The starting design is a 117-residue nanobody, and its target is an HTH deoR-type domain-containing protein from the Parcubacteria group. At the outset, the model cannot place the binder reliably on the target. All structures and binding effects described here are computed, and none is measured.

Target sequence: MKANAAKQNRKQKKLEKILGLLNTKGKITNDEVEKLLHVSDATATRYLSALEKEGRIRQVGKTGAGVVYTKV

Starting binder, numbered sequentially rather than by an antibody scheme: DVQLVESGGGVVQPGGSLRLSCVASGYSVSYLEMGWYRQAPGKEREKVAHIDDDGDTDYADSAKGRFTISRDESKNTVYLQMNSLRPEDTAAYYCRAYDDVSERLYWGQGTLVTVSS

Predicted structure:
């Protein structure tokens, strides 16, 4: 595996995995991202926030455990 | 296949410090989702710290302010610096790696940490 090019694109690939799951399920939660990517809660939240900042998803529902994300 | 070998565990008094090491072979740590987990007797294994392939870190509430995860790519090693240790930190500590390309999860053998009062 080539170090620099693969590293630069790996975050994008993880974000695309999240979007793929969202396309399949219609909505997703932080816990589902944790399971999909095998990351911690805070890391999953950072990835979801990145997608929201890019305008690709939006948060729906109350804060905390009741939060879901859908496509924009 | 990736192998993970933990080291650095031992017996320490409350308030003491230990640094755990997880040496990876077979794959670069810069491409892995890496973390430290621990399991105390009779309890379920729990997340302690995580470092993603971008180098961003995250911690369980029980570890925040006391533990630091870091990565040294030149040594293909992930560390857990544990300060201000308490008896409740007594557990077997495990290194975990996940490669999202191959979708494979790897565990080390564990290293024992005992904090005796």

Against the starting design, L105I is predicted to leave binding essentially unchanged. This CDR3 mutation exchanges one aliphatic side chain for its isomer, and neither version settles into a defined position on the target. Leu105 stays.

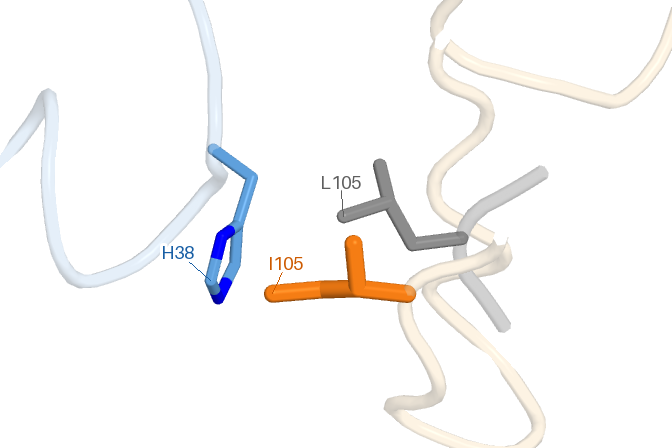
L105I is shown near target His38, with the old side chain in gray, the new one in orange and target residues in blue. These views use one predicted model apiece and draw its polar contacts as dashes; the discussion ignores those that don't recur across predictions.

With D56Y, the binder appears in the model to bind the target more tightly. A defined complex emerges, in which the CDR2 tyrosine lies against target Arg46. An aromatic ring offers arginine a broad face that aspartate lacks, which may help anchor the loop. This candidate becomes the running best.

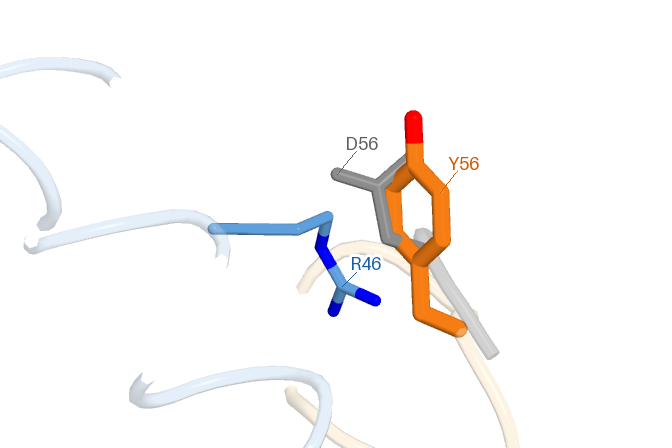
D56Y is shown with target Arg46.

Under D52L, predicted affinity falls sharply. In the running best, CDR2 residue Asp52 rests against target Thr43 and hydrogen-bonds to it. The leucine side chain cannot make that bond, and the binder loses its defined placement, suggesting that this site needs a polar partner. Asp52 is kept.

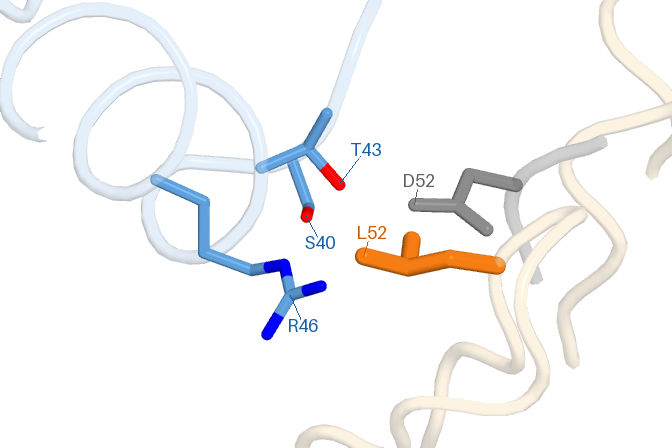
D52L is shown with target Ser40, Thr43 and Arg46.

Against the running best, S30Q is predicted to make little difference. Ser30 in CDR1 forms a backbone hydrogen bond with target Lys7, whereas glutamine only grazes that residue. The bond seems dispensable, and the running best stands.

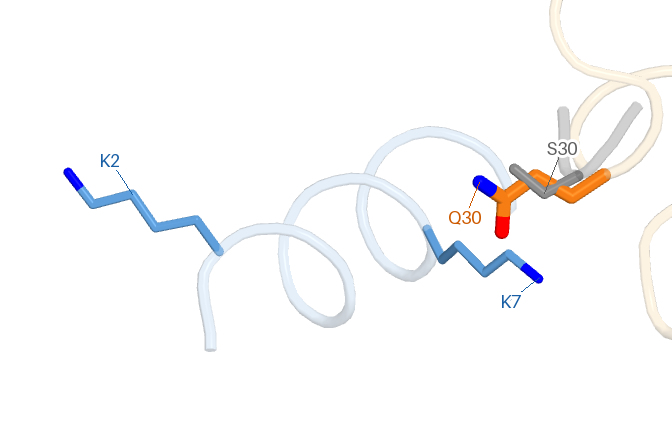
S30Q is shown with target Lys2 and Lys7.

With D54N, the modelled binder holds the target less tightly. Asp54 in CDR2 merely brushes target Tyr47, yet its replacement leaves the complex poorly defined. So light a contact does not explain the result, although losing a negative charge near a lysine- and arginine-rich target may contribute. The mutation is dropped.

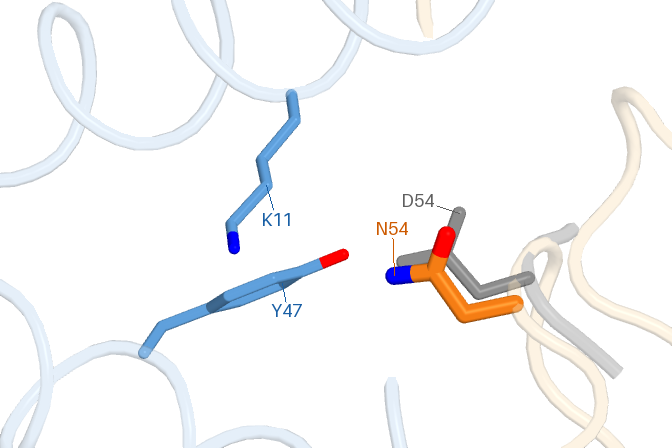
D54N is shown with target Lys11 and Tyr47.

Under D53L, computed affinity holds roughly steady. This CDR2 position keeps its backbone hydrogen bond to target Lys7 but gives up a salt bridge to target Lys14. Binder Asp100 pairs with Lys14 instead, while losing a backbone hydrogen bond to target Lys17. That substitute pairing may offset the loss, and the running best is unchanged.

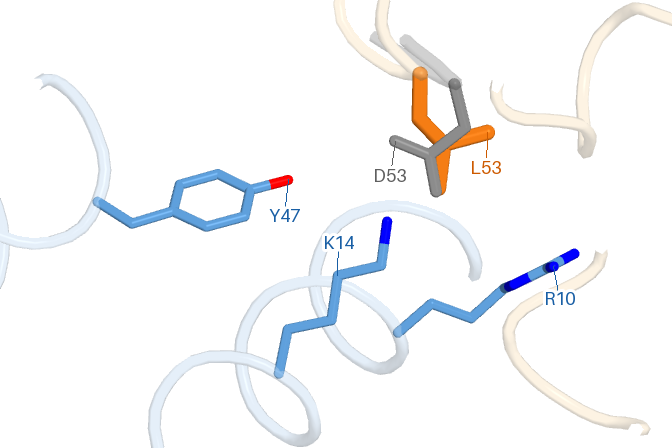
D53L is shown with target Arg10, Lys14 and Tyr47.

E33Y is predicted to give a poorer binder than the running best. Glu33 in CDR1 forms a salt bridge with target Lys14 and sits against target Val39. With tyrosine, no reliable arrangement is found, perhaps because the charge is gone or because the ring is too bulky. Glu33 remains.

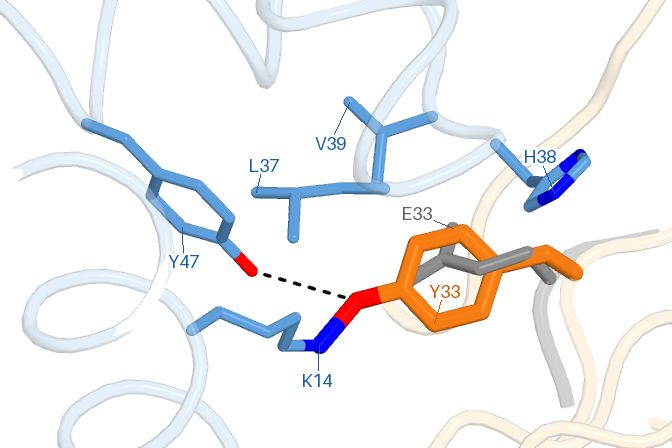
E33Y is shown with target Lys14, Leu37, His38, Val39 and Tyr47.

With D52N/D100E, binding is expected to weaken. Beforehand, binder Asp52 hydrogen-bonds to target Thr43, while Asp100 in CDR3 makes a salt bridge to target Arg10, leans on Lys14 and has a backbone hydrogen bond with Lys17. Both mutations are conservative, yet the binder's placement becomes uncertain. Neither can be blamed individually, and both are discarded.

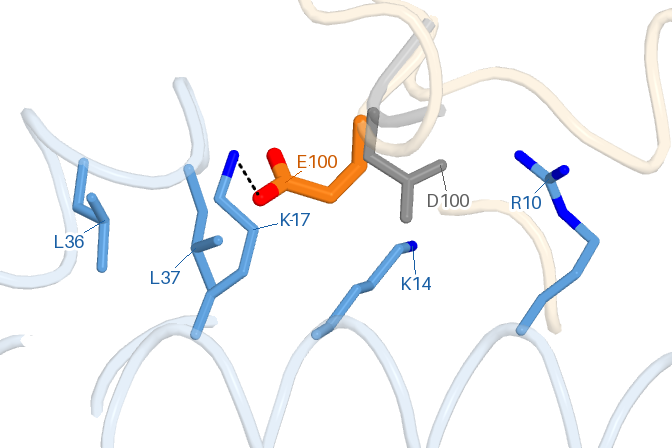
D100E, one mutation of the pair, is shown with target Arg10, Lys14, Lys17, Leu36 and Leu37.

Under D100G, predicted affinity rises substantially. Glycine surrenders the salt bridge and only skims target Arg10, Lys14, Lys17 and Leu37. Its binder neighbor Val101, however, now nestles against target Lys13 and Lys14 and takes over the backbone hydrogen bond to Lys17. Removing the side chain probably gives CDR3 the room or flexibility to seat the valine. This candidate is the new running best.

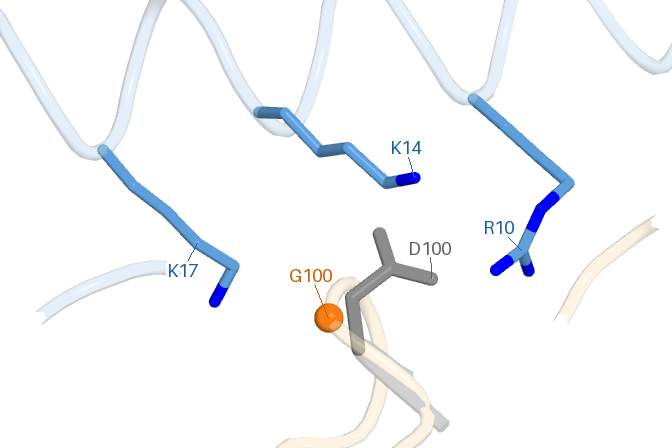
D100G is shown with target Arg10, Lys14 and Lys17.

Against the running best, V101S is predicted to leave a much poorer binder. Val101 lies against target Arg10, Lys13 and Lys14, whose long aliphatic stems can accommodate a nonpolar group, but serine makes no persistent contact. Binder Gly100 inherits the backbone bond to target Lys17, and binder Asp53 pairs with target Arg10, while CDR1 loses contacts with target Lys7 and Arg10. The valine apparently steadies the wider interface and is retained.

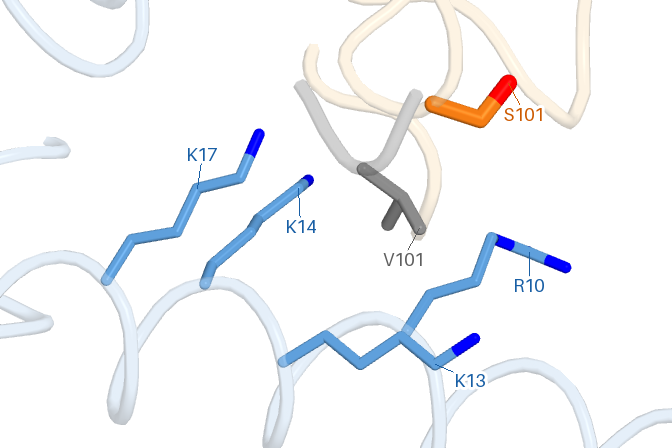
V101S is shown with target Arg10, Lys13, Lys14 and Lys17.

With H50Q/D54E, the model indicates tighter binding. In CDR2, His50 hydrogen-bonds to the backbone of target His38, whereas Gln50 only lightly meets target His38, Val39 and Ser40. Binder Asp54, by now in a salt bridge with target Arg46, gives way to a longer glutamate that lies against target Thr43 and Tyr47 and hydrogen-bonds to the latter. Elsewhere, binder Asp58 approaches the like-charged target Glu34, and binder Glu103 leaves target Lys17. The glutamate's reach may help, but the two effects cannot be separated. Both mutations carry forward.

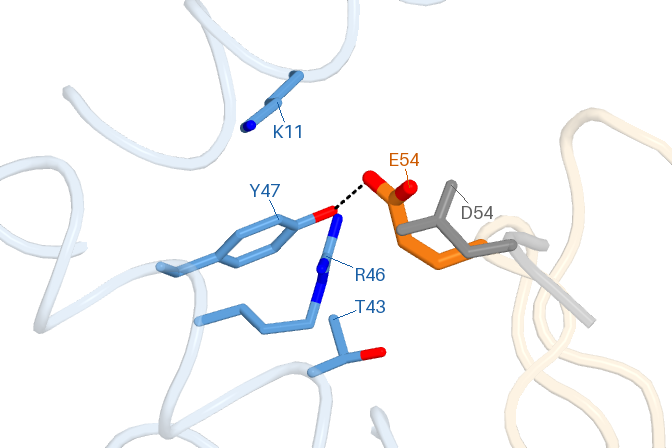
D54E, one mutation of the pair, is shown with target Lys11, Thr43, Arg46 and Tyr47.

Under the reversion Y56D, computed affinity goes down. Binder Tyr56 covers target Ala42 and Arg46, whereas aspartate forms a salt bridge with Arg46 and a hydrogen bond with target Thr43. Binder Asp58 also loses contact with target Ser40. The new polar contacts seem not to repay the lost packing, so Tyr56 stays.

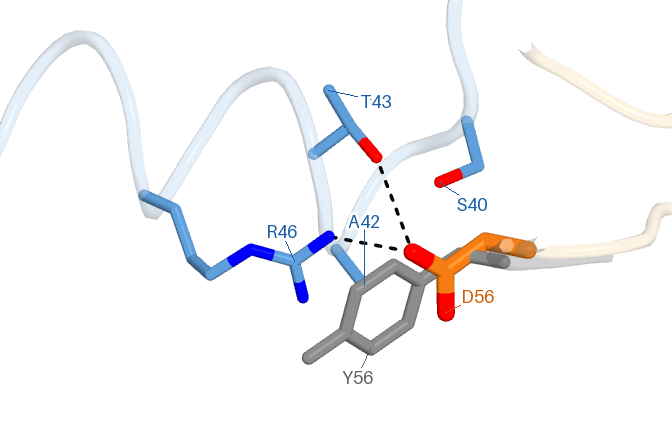
Y56D is shown with target Ser40, Ala42, Thr43 and Arg46.

Y31D is predicted to leave the binder weaker than the running best. Tyr31 in CDR1 spreads across target Ala6, Lys7 and Arg10. Aspartate keeps the contact and backbone hydrogen bond with Arg10 and adds a salt bridge to Lys7, but covers less of the helix, and binder Tyr27 loses its hydrogen bond to Arg10. Aromatic surface appears to matter more here than complementary charge, and Tyr31 is kept.

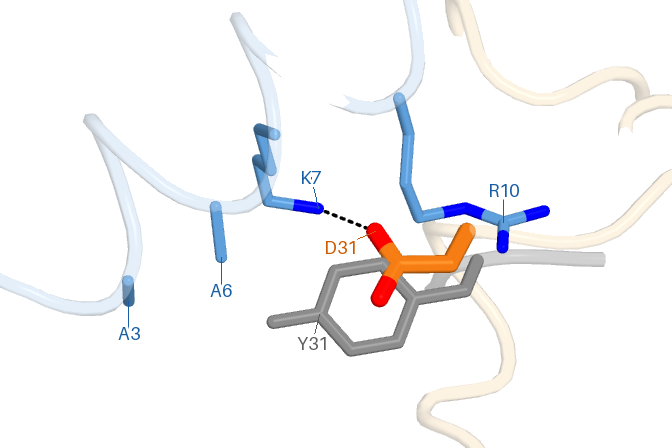
Y31D is shown with target Ala3, Ala6, Lys7 and Arg10.

With D53S, the binder is expected to bind more tightly. Serine replaces the aspartate's salt bridge to target Lys14 with a hydrogen bond, and the backbone bond to target Lys7 disappears. Binder Glu33 gains contact with target Val39, and binder Asp58 moves away from target Glu34. A smaller polar residue may let the surrounding side chains settle more favorably. This candidate becomes the running best.

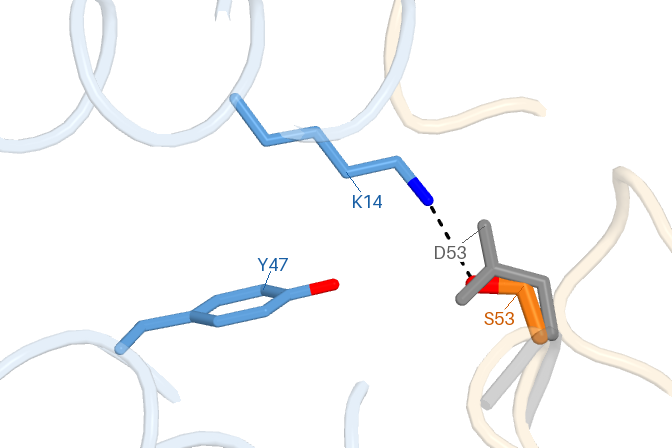
D53S is shown with target Lys14 and Tyr47.

Under S53I, predicted affinity drops steeply. Isoleucine cannot reproduce the serine's hydrogen bond to target Lys14 and makes only glancing contact with that residue and target Tyr47. Since leucine was tolerated in an earlier background, nonpolar character alone is an incomplete explanation, and branching close to the backbone may also matter. Ser53 is retained.

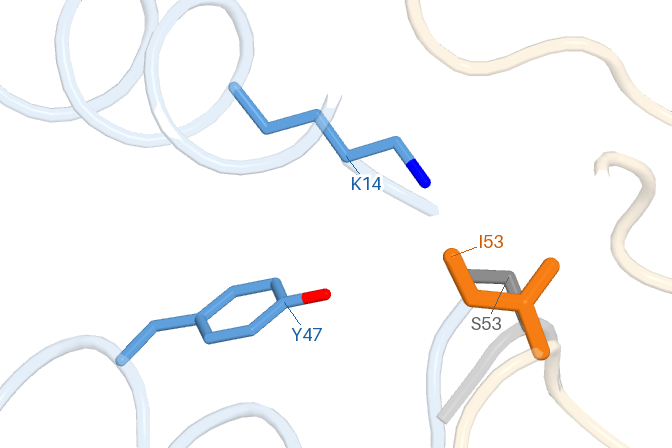
S53I is shown with target Lys14 and Tyr47.

Against the running best, S30G/Y56N is predicted to leave binding about the same. Binder position 30 scarcely reaches target Lys7 in either form. Asn56 keeps the tyrosine's contact with target Ala42 but exchanges packing and a hydrogen bond with Arg46 for a hydrogen bond to Thr43. Binder Glu73 gains a salt bridge to target Lys7, and binder Arg71 withdraws from that like charge. These shifts may compensate for losing the ring, though neither mutation is isolated. The pair is not adopted.

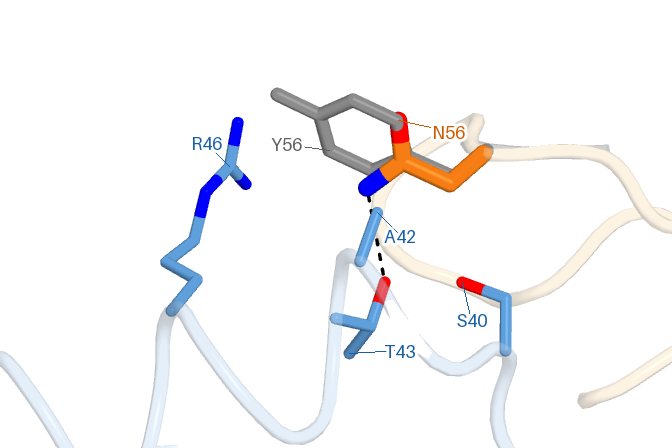
Y56N, one mutation of the pair, is shown with target Ser40, Ala42, Thr43 and Arg46.

The best design overall carries H50Q/D53S/D54E/D56Y/D100G. It has a confidently modelled interface and is predicted to bind far better than the starting design.

Final sequence: DVQLVESGGGVVQPGGSLRLSCVASGYSVSYLEMGWYRQAPGKEREKVAQIDSEGYTDYADSAKGRFTISRDESKNTVYLQMNSLRPEDTAAYYCRAYDGVSERLYWGQGTLVTVSS

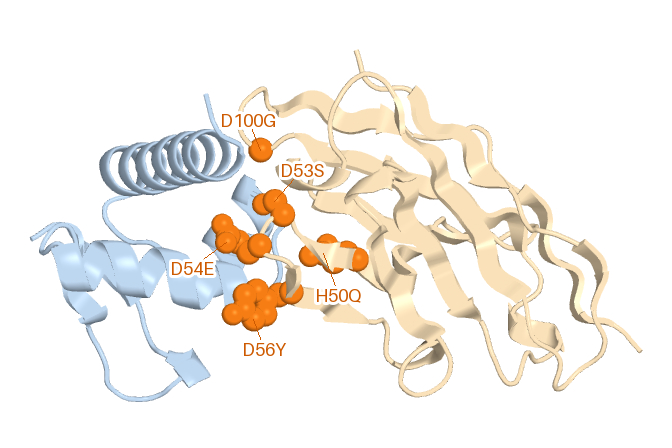
The final complex is shown with the target in pale blue, the binder in pale orange and side chains that differ from the start as orange spheres.

For this target, the predictions favor a binder that packs against its basic side chains as well as pairing with their charges. Along the helix bearing target Lys7, Arg10, Lys13, Lys14 and Lys17, they favor an aromatic at binder position 31 and a nonpolar valine at 101, preceded by glycine at 100. Binder Glu33 and a small polar Ser53 engage target Lys14. Binder Tyr27, Asp99 and Glu103 add contacts to this helix, and Arg96 and Tyr98 meet target His38, although none of these is tested by mutation.

Across target Val39 to Tyr47, the predictions favor binder Asp52 as a hydrogen-bond partner for Ser40 and Thr43. They also support an acid at binder position 54, with glutamate adopted only alongside Gln50, and tyrosine over aspartate at 56, where asparagine is tolerated together with Gly30. Binder position 30 appears permissive. The predictions disfavor leucine at 52, isoleucine at 53, asparagine at 54, tyrosine at 33 and serine at 101. They also argue against trading the aromatic packing at 31 or 56 for an aspartate salt bridge, even on so positively charged a surface.